The starting design is a 79-residue minibinder that lays two helices across a largely β-stranded face of its target, the ATP synthase epsilon chain from Planctomycetota. All structures and effects on binding described here come from computational prediction, not from experiments.

Target sequence: MAKSFRCRLVTPTASVFDEAVAYASIPAWDGLFGVLPGRAPILARMGAGELRVDFPDSSKGEGGSRSYFVEGGFVQMAGEQLTVLAERATPAEQLSATDAQKELDALMARSIPDGAKDRQAQVDRLNRDRQCARQKIALARAQKGI

Starting design: SSDERKETAKIFGQALKELFKEVKALRKQLKEDGDEDDDDYDERKEELDDLEEELKKMARKFYKRYLEELEEEEEEEED

Predicted structure:
Amino acid sequence: MAKSFRCRLVTPTASVFDEAVAYASIPAWDGLFGVLPGRAPILARMGAGELRVDFPDSSKGEGGSRSYFVEGGFVQMAGEQLTVLAERATPAEQLSATDAQKELDALMARSIPDGAKDRQAQVDRLNRDRQCARQKIALARAQKGI
Amino acid sequence: SSDERKETAKIFGQALKELFKEVKALRKQLKEDGDEDDDDYDERKEELDDLEEELKKMARKFYKRYLEELEEEEEEEED
Repeated sequence: MAKSFRCRLVTPTASVFDEAVAYASIPAWDGLFGVLPGRAPILARMGAGELRVDFPDSSKGEGGSRSYFVEGGFVQMAGEQLTVLAERATPAEQLSATDAQKELDALMARSIPDGAKDRQAQVDRLNRDRQCARQKIALARAQKGI
Repeated sequence: SSDERKETAKIFGQALKELFKEVKALRKQLKEDGDEDDDDYDERKEELDDLEEELKKMARKFYKRYLEELEEEEEEEED
């Protein structure tokens, strides 16, 4: 019985992560879902959010976890390998709550002109960007362990 | 480094090609197993169409930024 599977996180500019993991939590477009060893094949679009992986325990102790904030992309599970293609990926410990708050403040100050083409689509994108910034703040603060 | 960026771009491009192959396989399976008059068939088809459209967008961004030079190198090496 498998106790781990290979997980890769790749962006256009970096192979960010390539390790055996026991569990992965994926921010799919429709919400979070989890992957355990032996998961049936899957292909899904990712949204923006926290990708978390849990490492298997070893003879030397309990495994830990790592988190990345990912933006855009796809996830594929096949052949005991989970591949995450992301447009951007940032290790959670490298996120700045201050910078993310500045981003959110700027987004909150924006408005979509009444005469804009495809106004509803632009409003929807602005709202997604606001949510993305809020999620960055939350993940950055979670790294401090308050 | 430039070499690490080129290698990563090849890995990313290969993974994109595999995702397109997977979409084609899923679409073929839907046609073989599905009943076109079934409501579930239309929903599954729309999901695949949306996935493929987003995948094309990602591929276009990738080509625009990094892949053009890489494809030329791959073609020269294969020749």

Binder helix 1 runs from target V10 and P12, past L85, to L43. Helix 2 covers target F74, with binder E54 and K61 forming salt bridges to target R45 and E87. Every mutation is in the binder and is made on the incumbent, the best design so far. Target residues are always marked as such.

## Design 1

Rate L55→Y for predicted binding: helps, hurts, or neutral?

Result: Hurts, by a large margin. L55, on helix 2, packs against target F74. Tyrosine only grazes that ring, and nearby L51 loses target L43. The larger, more polar side chain probably fits poorly here and disturbs its neighbours.

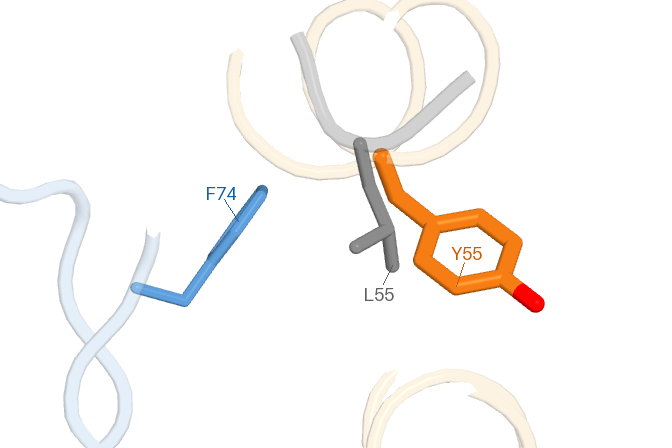
L55→Y beside target F74, with the old side chain gray, the new one orange and target residues blue. Each close-up shows one of several predicted models, with close polar atoms joined by dashes; some don't hold up in repeat predictions, and the text doesn't count them.

## Design 2

True or false: the I11→V variant is predicted to outperform the incumbent in binding the target.

Result: False, the two roughly tie. Both side chains pack against target V10 from helix 1, so the extra carbon of isoleucine seems dispensable. The incumbent keeps I11.

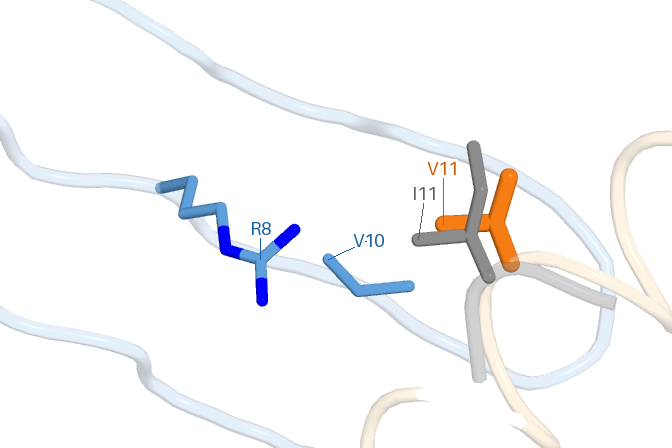
I11→V with target R8 and V10.

## Design 3

Does F12→K leave predicted binding intact?

Result: No, it impairs it. On helix 1, F12 covers target V10, T11, P12 and L85. Lysine gives up target T11 and L85, but reaches target A14 and hydrogen-bonds to the backbone of target P12. Although F62 picks up the vacated contacts, the new arrangement apparently cannot replace an aromatic ring on this mostly nonpolar patch.

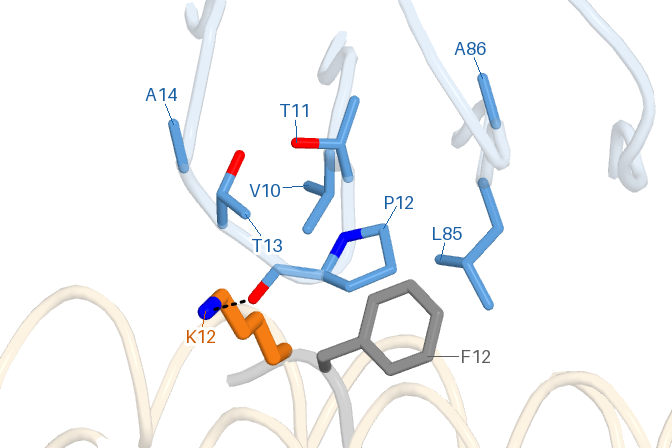
F12→K with target V10, T11, P12, A14 and L85.

## Design 4

After the R5→K mutation, does predicted binding go down?

Result: No, it stays about level. Neither residue makes a lasting target contact from the start of helix 1, and the positive charge is conserved. R5 stays.

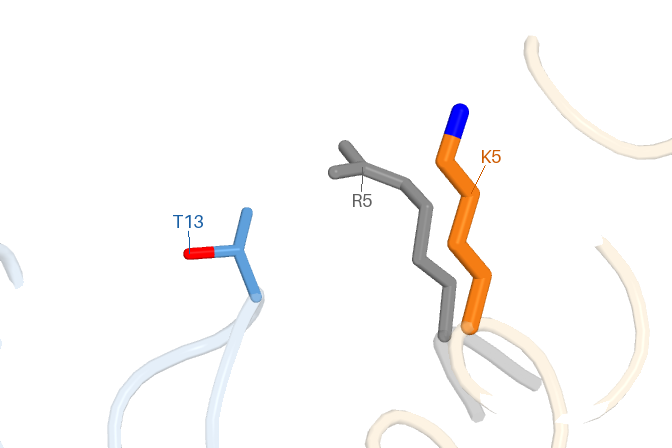
R5→K with target T13.

## Design 5

Is L55→E expected to help binding, hurt it, or be neutral?

Result: It hurts greatly. With glutamate replacing the leucine on target F74, the binder can no longer be placed with confidence. A likely reason is the cost of burying a charge against a nonpolar ring.

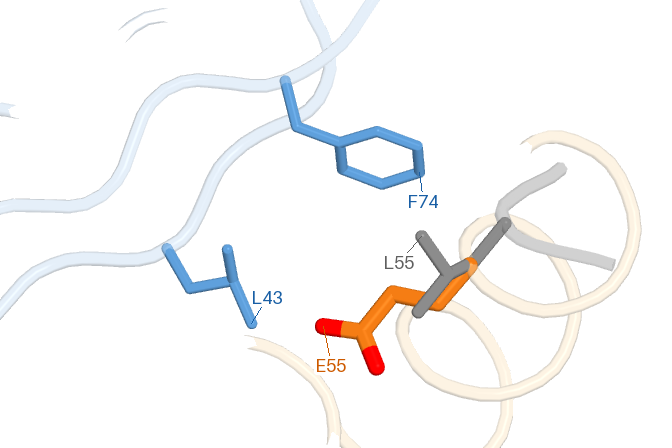
L55→E with target L43 and F74.

## Design 6

True or false: T8→V/A9→I/L55→F would beat the incumbent in modelled binding.

Result: False, it would fall far short. On helix 1, V8 keeps threonine's contacts with target T13 and A14, while I9 loses alanine's faint touch on target P12. F55 still meets target F74. These small contact changes do not explain the drop, and this design alone cannot assign blame.

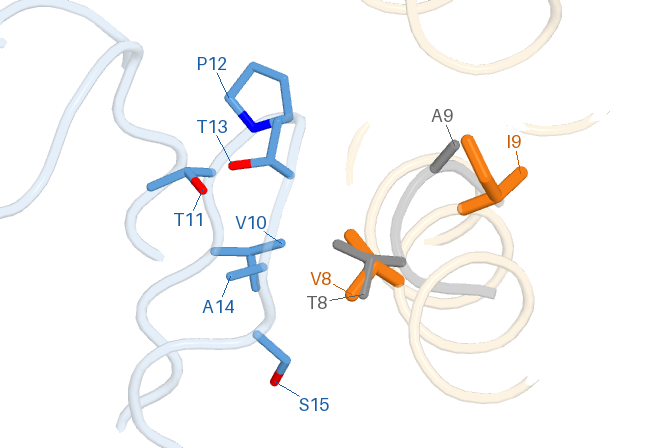
T8→V and A9→I with target P12, T13 and A14.

## Design 7

Is predicted binding preserved with L16→N?

Result: No, it is severely impaired. L16, on helix 1, rests against target L85, and with asparagine no reliable bound arrangement emerges. A short polar amide probably suits that greasy surface poorly, and it may also weaken the helix.

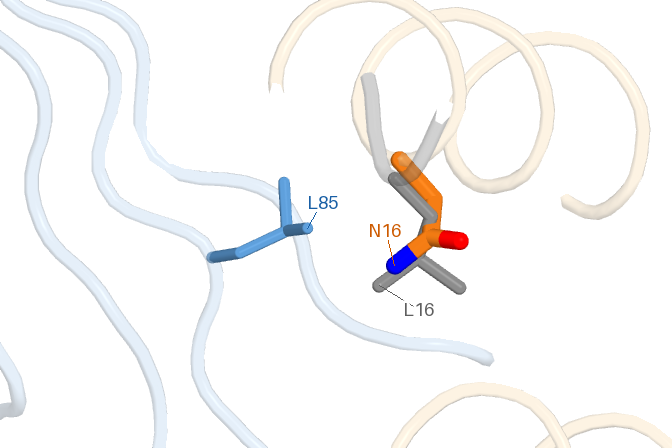
L16→N with target L85.

## Design 8

Do the mutations A9→L/L26→D/F62→P lower predicted binding?

Result: Yes, sharply. L9, like alanine, only brushes target P12. D26 on helix 1 loses leucine's contact with target L43, and P62 on helix 2 loses phenylalanine's contact with target P12. Lost nonpolar packing and a helix-breaking proline are both plausible causes.

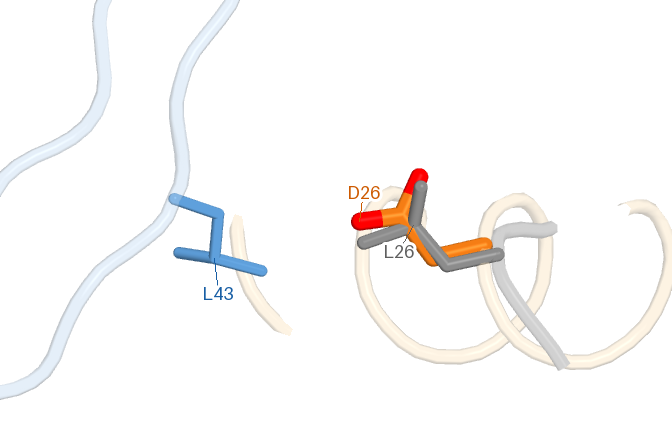
L26→D with target L43.

## Design 9

Rate L55→F on its own for predicted binding: helps, hurts, or neutral?

Result: Hurts. Phenylalanine packs on target F74 as leucine does, so the contacts offer no explanation. With tyrosine and glutamate also losing, the site seems to want leucine's shape as well as its nonpolar character. The drop is smaller than in design 6, suggesting that T8→V/A9→I adds a cost there.

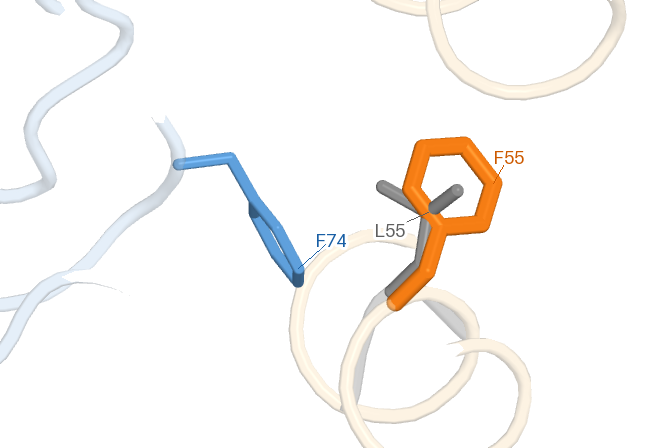
L55→F with target F74.

## Design 10

True or false: the L51→Y variant is expected to bind better than the incumbent.

Result: False, it underperforms. L51, on helix 2, lies against target L43, R45 and F74. Tyrosine trades target R45 for A44, and E18 gains a salt bridge to target R8. The bulkier ring may shift the binder, at a cost the new bridge does not repay.

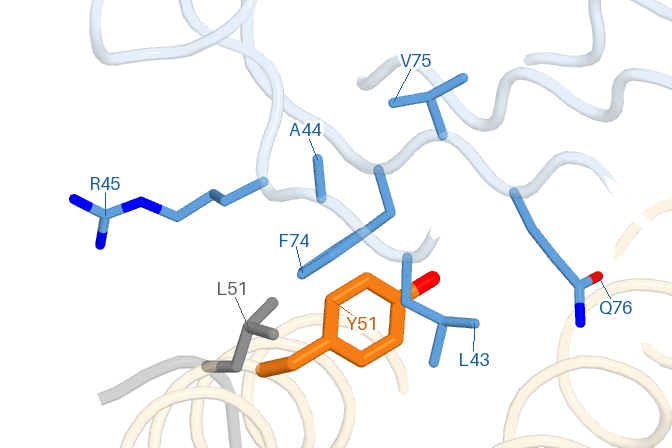
L51→Y with target L43, A44, R45 and F74.

## Design 11

Does E22→H leave modelled binding intact?

Result: Yes, and it improves it. From helix 1, E22 packs only against target L43. Histidine keeps that contact, adds target I42 and hydrogen-bonds to target Q76. Its flat, polar ring seems well suited to a spot where nonpolar side chains border an amide. This design becomes the incumbent.

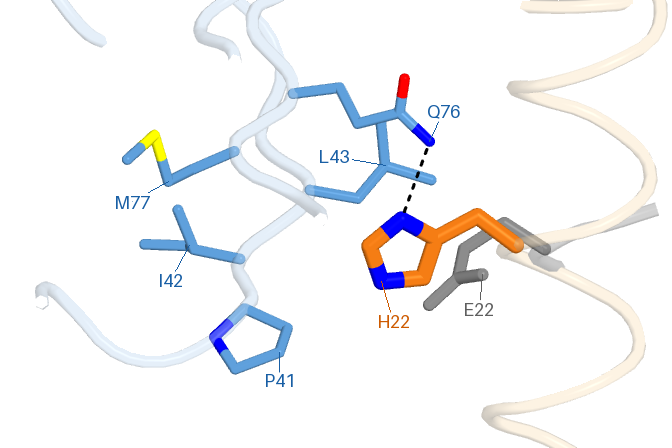
E22→H with target I42, L43 and Q76.

## Design 12

After E54→F/L55→A/M58→A, does predicted binding fall?

Result: Yes, a long way. All three sit on helix 2, around target F74. F54 still packs there but loses the salt bridge to target R45, and A55 keeps its contact with a much smaller side chain. A58 hardly reaches target F74, whereas methionine also covers target G73, L85 and E87. Thinner packing and the missing charge pair may both contribute.

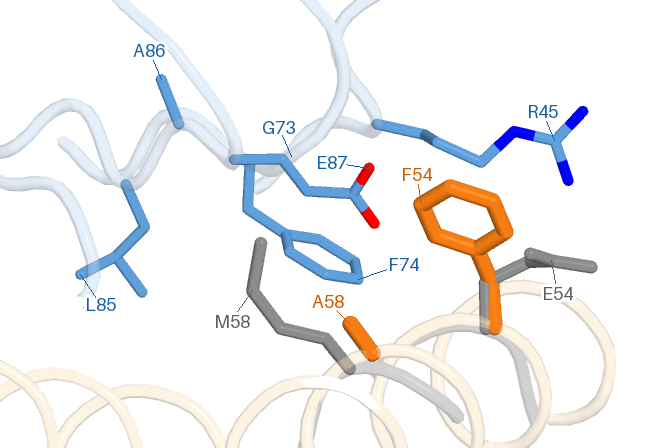
E54→F and M58→A with target R45, G73, F74, L85 and E87.

## Design 13

Is A15→T/E18→G/L51→Q predicted to help, hurt, or be neutral?

Result: It hurts badly. On helix 1, T15 stays on target L85 and G18, like glutamate, skims target Q76. Q51 hydrogen-bonds to the backbone of target L43 but loses leucine's packing on target L43 and R45. L19 also leaves target L43, and M58 leaves target F74. A more polar interface and a helix loosened by glycine could each be responsible.

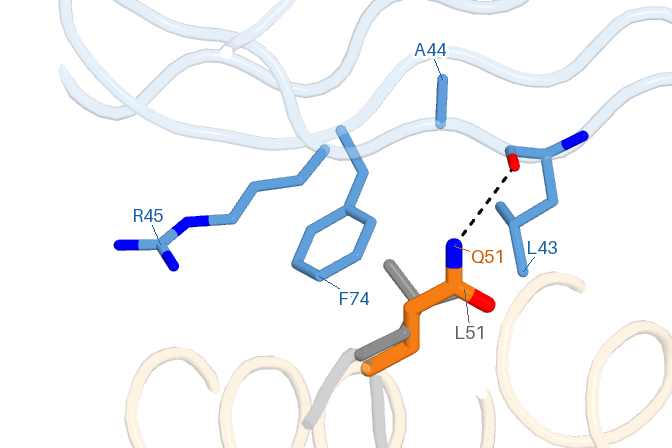
L51→Q with target L43, R45 and F74.

## Design 14

True or false: L16→F/M58→F/E78→A would outperform the incumbent in predicted binding.

Result: True. F16 stays on target L85, while F58 keeps methionine's contacts with target G73, F74, L85 and E87 and adds target A86. Position 78, at the end of helix 2, remains clear of the target. Elsewhere, E18 gains a backbone hydrogen bond with target Q76 and H22 reaches target P41, though F12 leaves target T11 and L85.

The rings plausibly cover the surface around target L85 more fully, but no mutation can be credited alone. All three join H22 in the new incumbent.

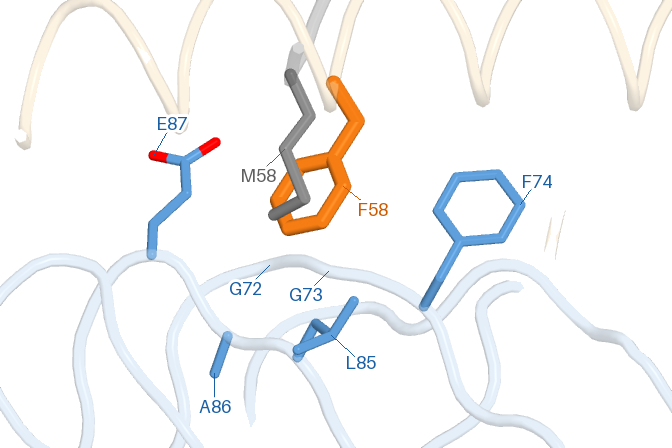
M58→F with target G73, F74, L85, A86 and E87.

## Design 15

Does predicted binding survive E32→K/L51→D/Y66→M intact?

Result: No, it is greatly weakened. Position 32 on helix 1 stays away from the target, and position 66 on helix 2 only skims target P12, before and after. D51 loses target L43 and scarcely meets target F74, which L19 also lets go. A short, charged residue on this nonpolar patch is the likeliest cause, though it is not tested alone.

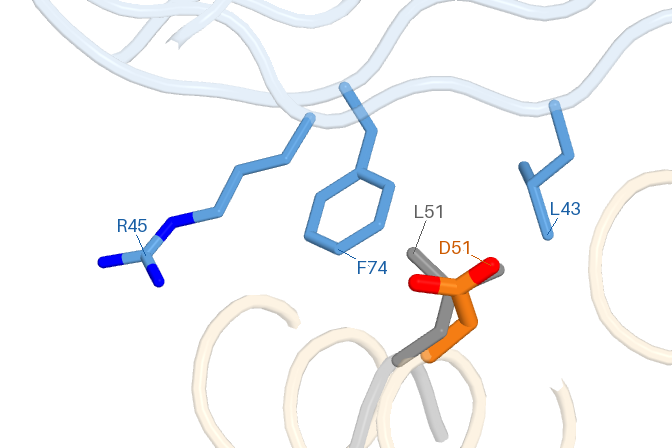
L51→D with target L43, R45 and F74.

## Design 16

With I11→V/A15→P/F16→L, does expected binding go down?

Result: Yes, steeply. V11 now barely reaches target V10, P15 adds target R8 to alanine's contact with target L85, and L16 stays on target L85. Since V11 is neutral in design 2 and L16 is the starting residue, suspicion falls mainly on proline, which breaks backbone hydrogen bonding in the middle of helix 1.

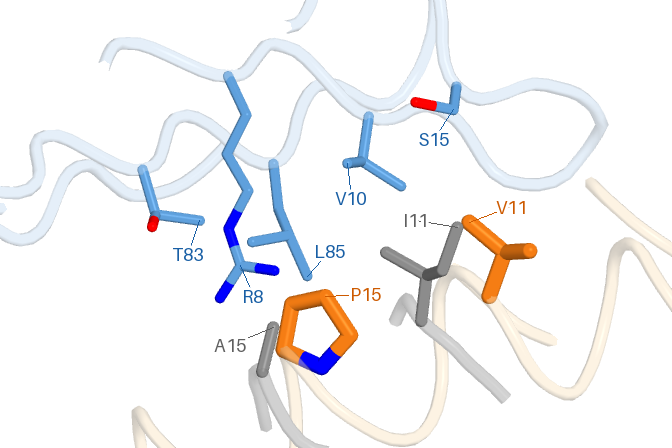
A15→P and I11→V with target R8, V10 and L85.

## Design 17

Rate L19→M/K61→R/F62→L for modelled binding: helps, hurts, or neutral?

Result: Hurts. On helix 1, M19 keeps leucine's contacts with target L43, F74 and Q76 and adds target L85. On helix 2, R61 retains the salt bridge to target E87 but not lysine's packing against it. L62 holds target P12 while losing target T11 and L85. Reduced coverage by helix 2 may outweigh methionine's extra reach.

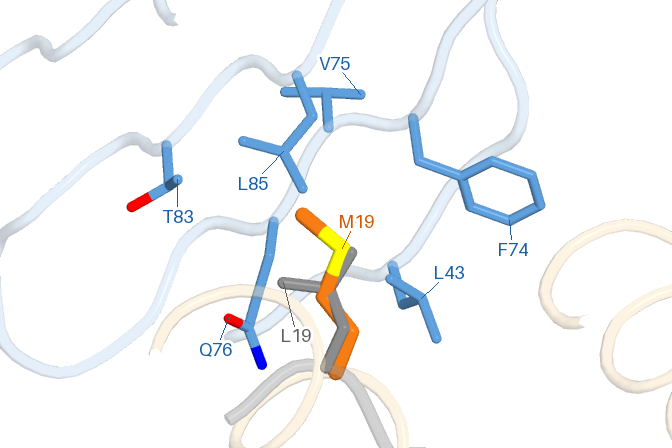
L19→M with target L43, F74, Q76 and L85.

## Design 18

True or false: E18→K/F58→M/K61→Q is predicted to bind better than the incumbent.

Result: False, it does far worse. K18 lacks the backbone hydrogen bond with target Q76, and uncharged Q61 loses target E87 altogether. M58 touches the same target residues as phenylalanine, while F12 takes over target T11 and L85 from F62. The lost polar links are a plausible cause, although removing the ring at 58 may matter too.

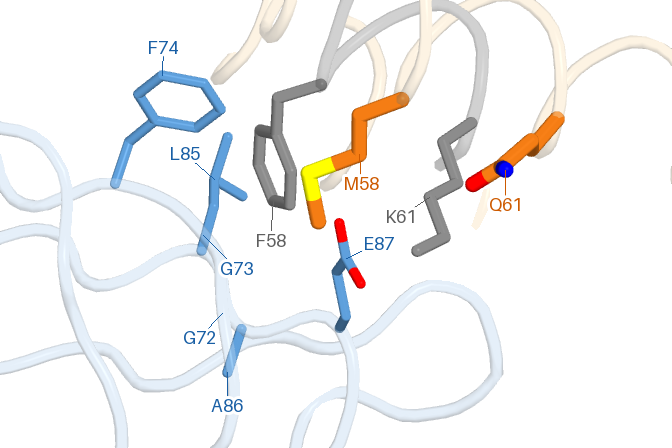
F58→M and K61→Q with target G73, F74, L85, A86 and E87.

## Design 19

Does L19→H/H22→W/F62→V leave predicted binding intact?

Result: No, it impairs it heavily. W22 still covers target P41, I42 and L43 but loses the hydrogen bond to target Q76, which H19 now makes instead. V62 keeps only target P12, and F16 leaves target L85. A polar ring amid nonpolar packing at 19, extra bulk at 22 and a smaller residue at 62 could all play a part.

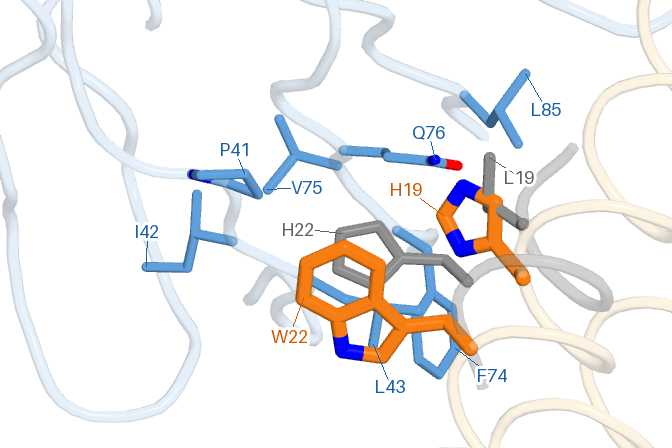
L19→H and H22→W with target P41, I42, L43, F74 and Q76.

## The final design

The best overall is design 14, which carries L16→F/E22→H/M58→F/E78→A. It is predicted to bind far better than the starting design, with a confidently modelled interface.

Final sequence: SSDERKETAKIFGQAFKELFKHVKALRKQLKEDGDEDDDDYDERKEELDDLEEELKKFARKFYKRYLEELEEEEEEEAD

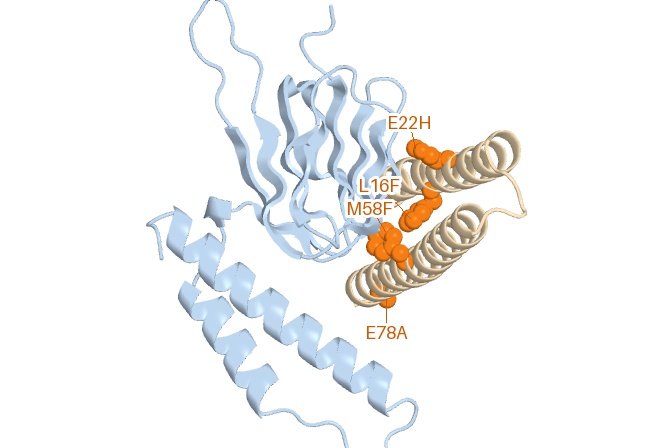
The final complex, with the target pale blue, the binder pale orange and side chains that differ from the start as orange spheres.

## What this target wants

The predictions favor close nonpolar packing over target L43, F74 and L85. Leucine at binder positions 51 and 55 beats every alternative tried, including larger aromatic rings. The best design also has A15, L19 and phenylalanines at 16 and 58, though those two rings are only shown to help as part of a group. Toward target P12, the predictions favor F12 over lysine and, less directly, F62 over smaller residues.

Around this core, the predictions favor polar residues with a specific partner. Histidine at 22, which packs while hydrogen-bonding to target Q76, is the only mutation that helps when tested alone. E54 and K61 pair with target R45 and E87 and appear worth keeping, although they are only changed alongside other mutations. Conservative swaps at 5 and 11 make little difference.

The predictions argue against charged or polar side chains at 12, 16, 51 and 55, against shrinking the residues that cover target F74 and, more tentatively, against proline within either helix. A new hydrogen bond or salt bridge is not expected to help if it comes at the expense of the nonpolar fit.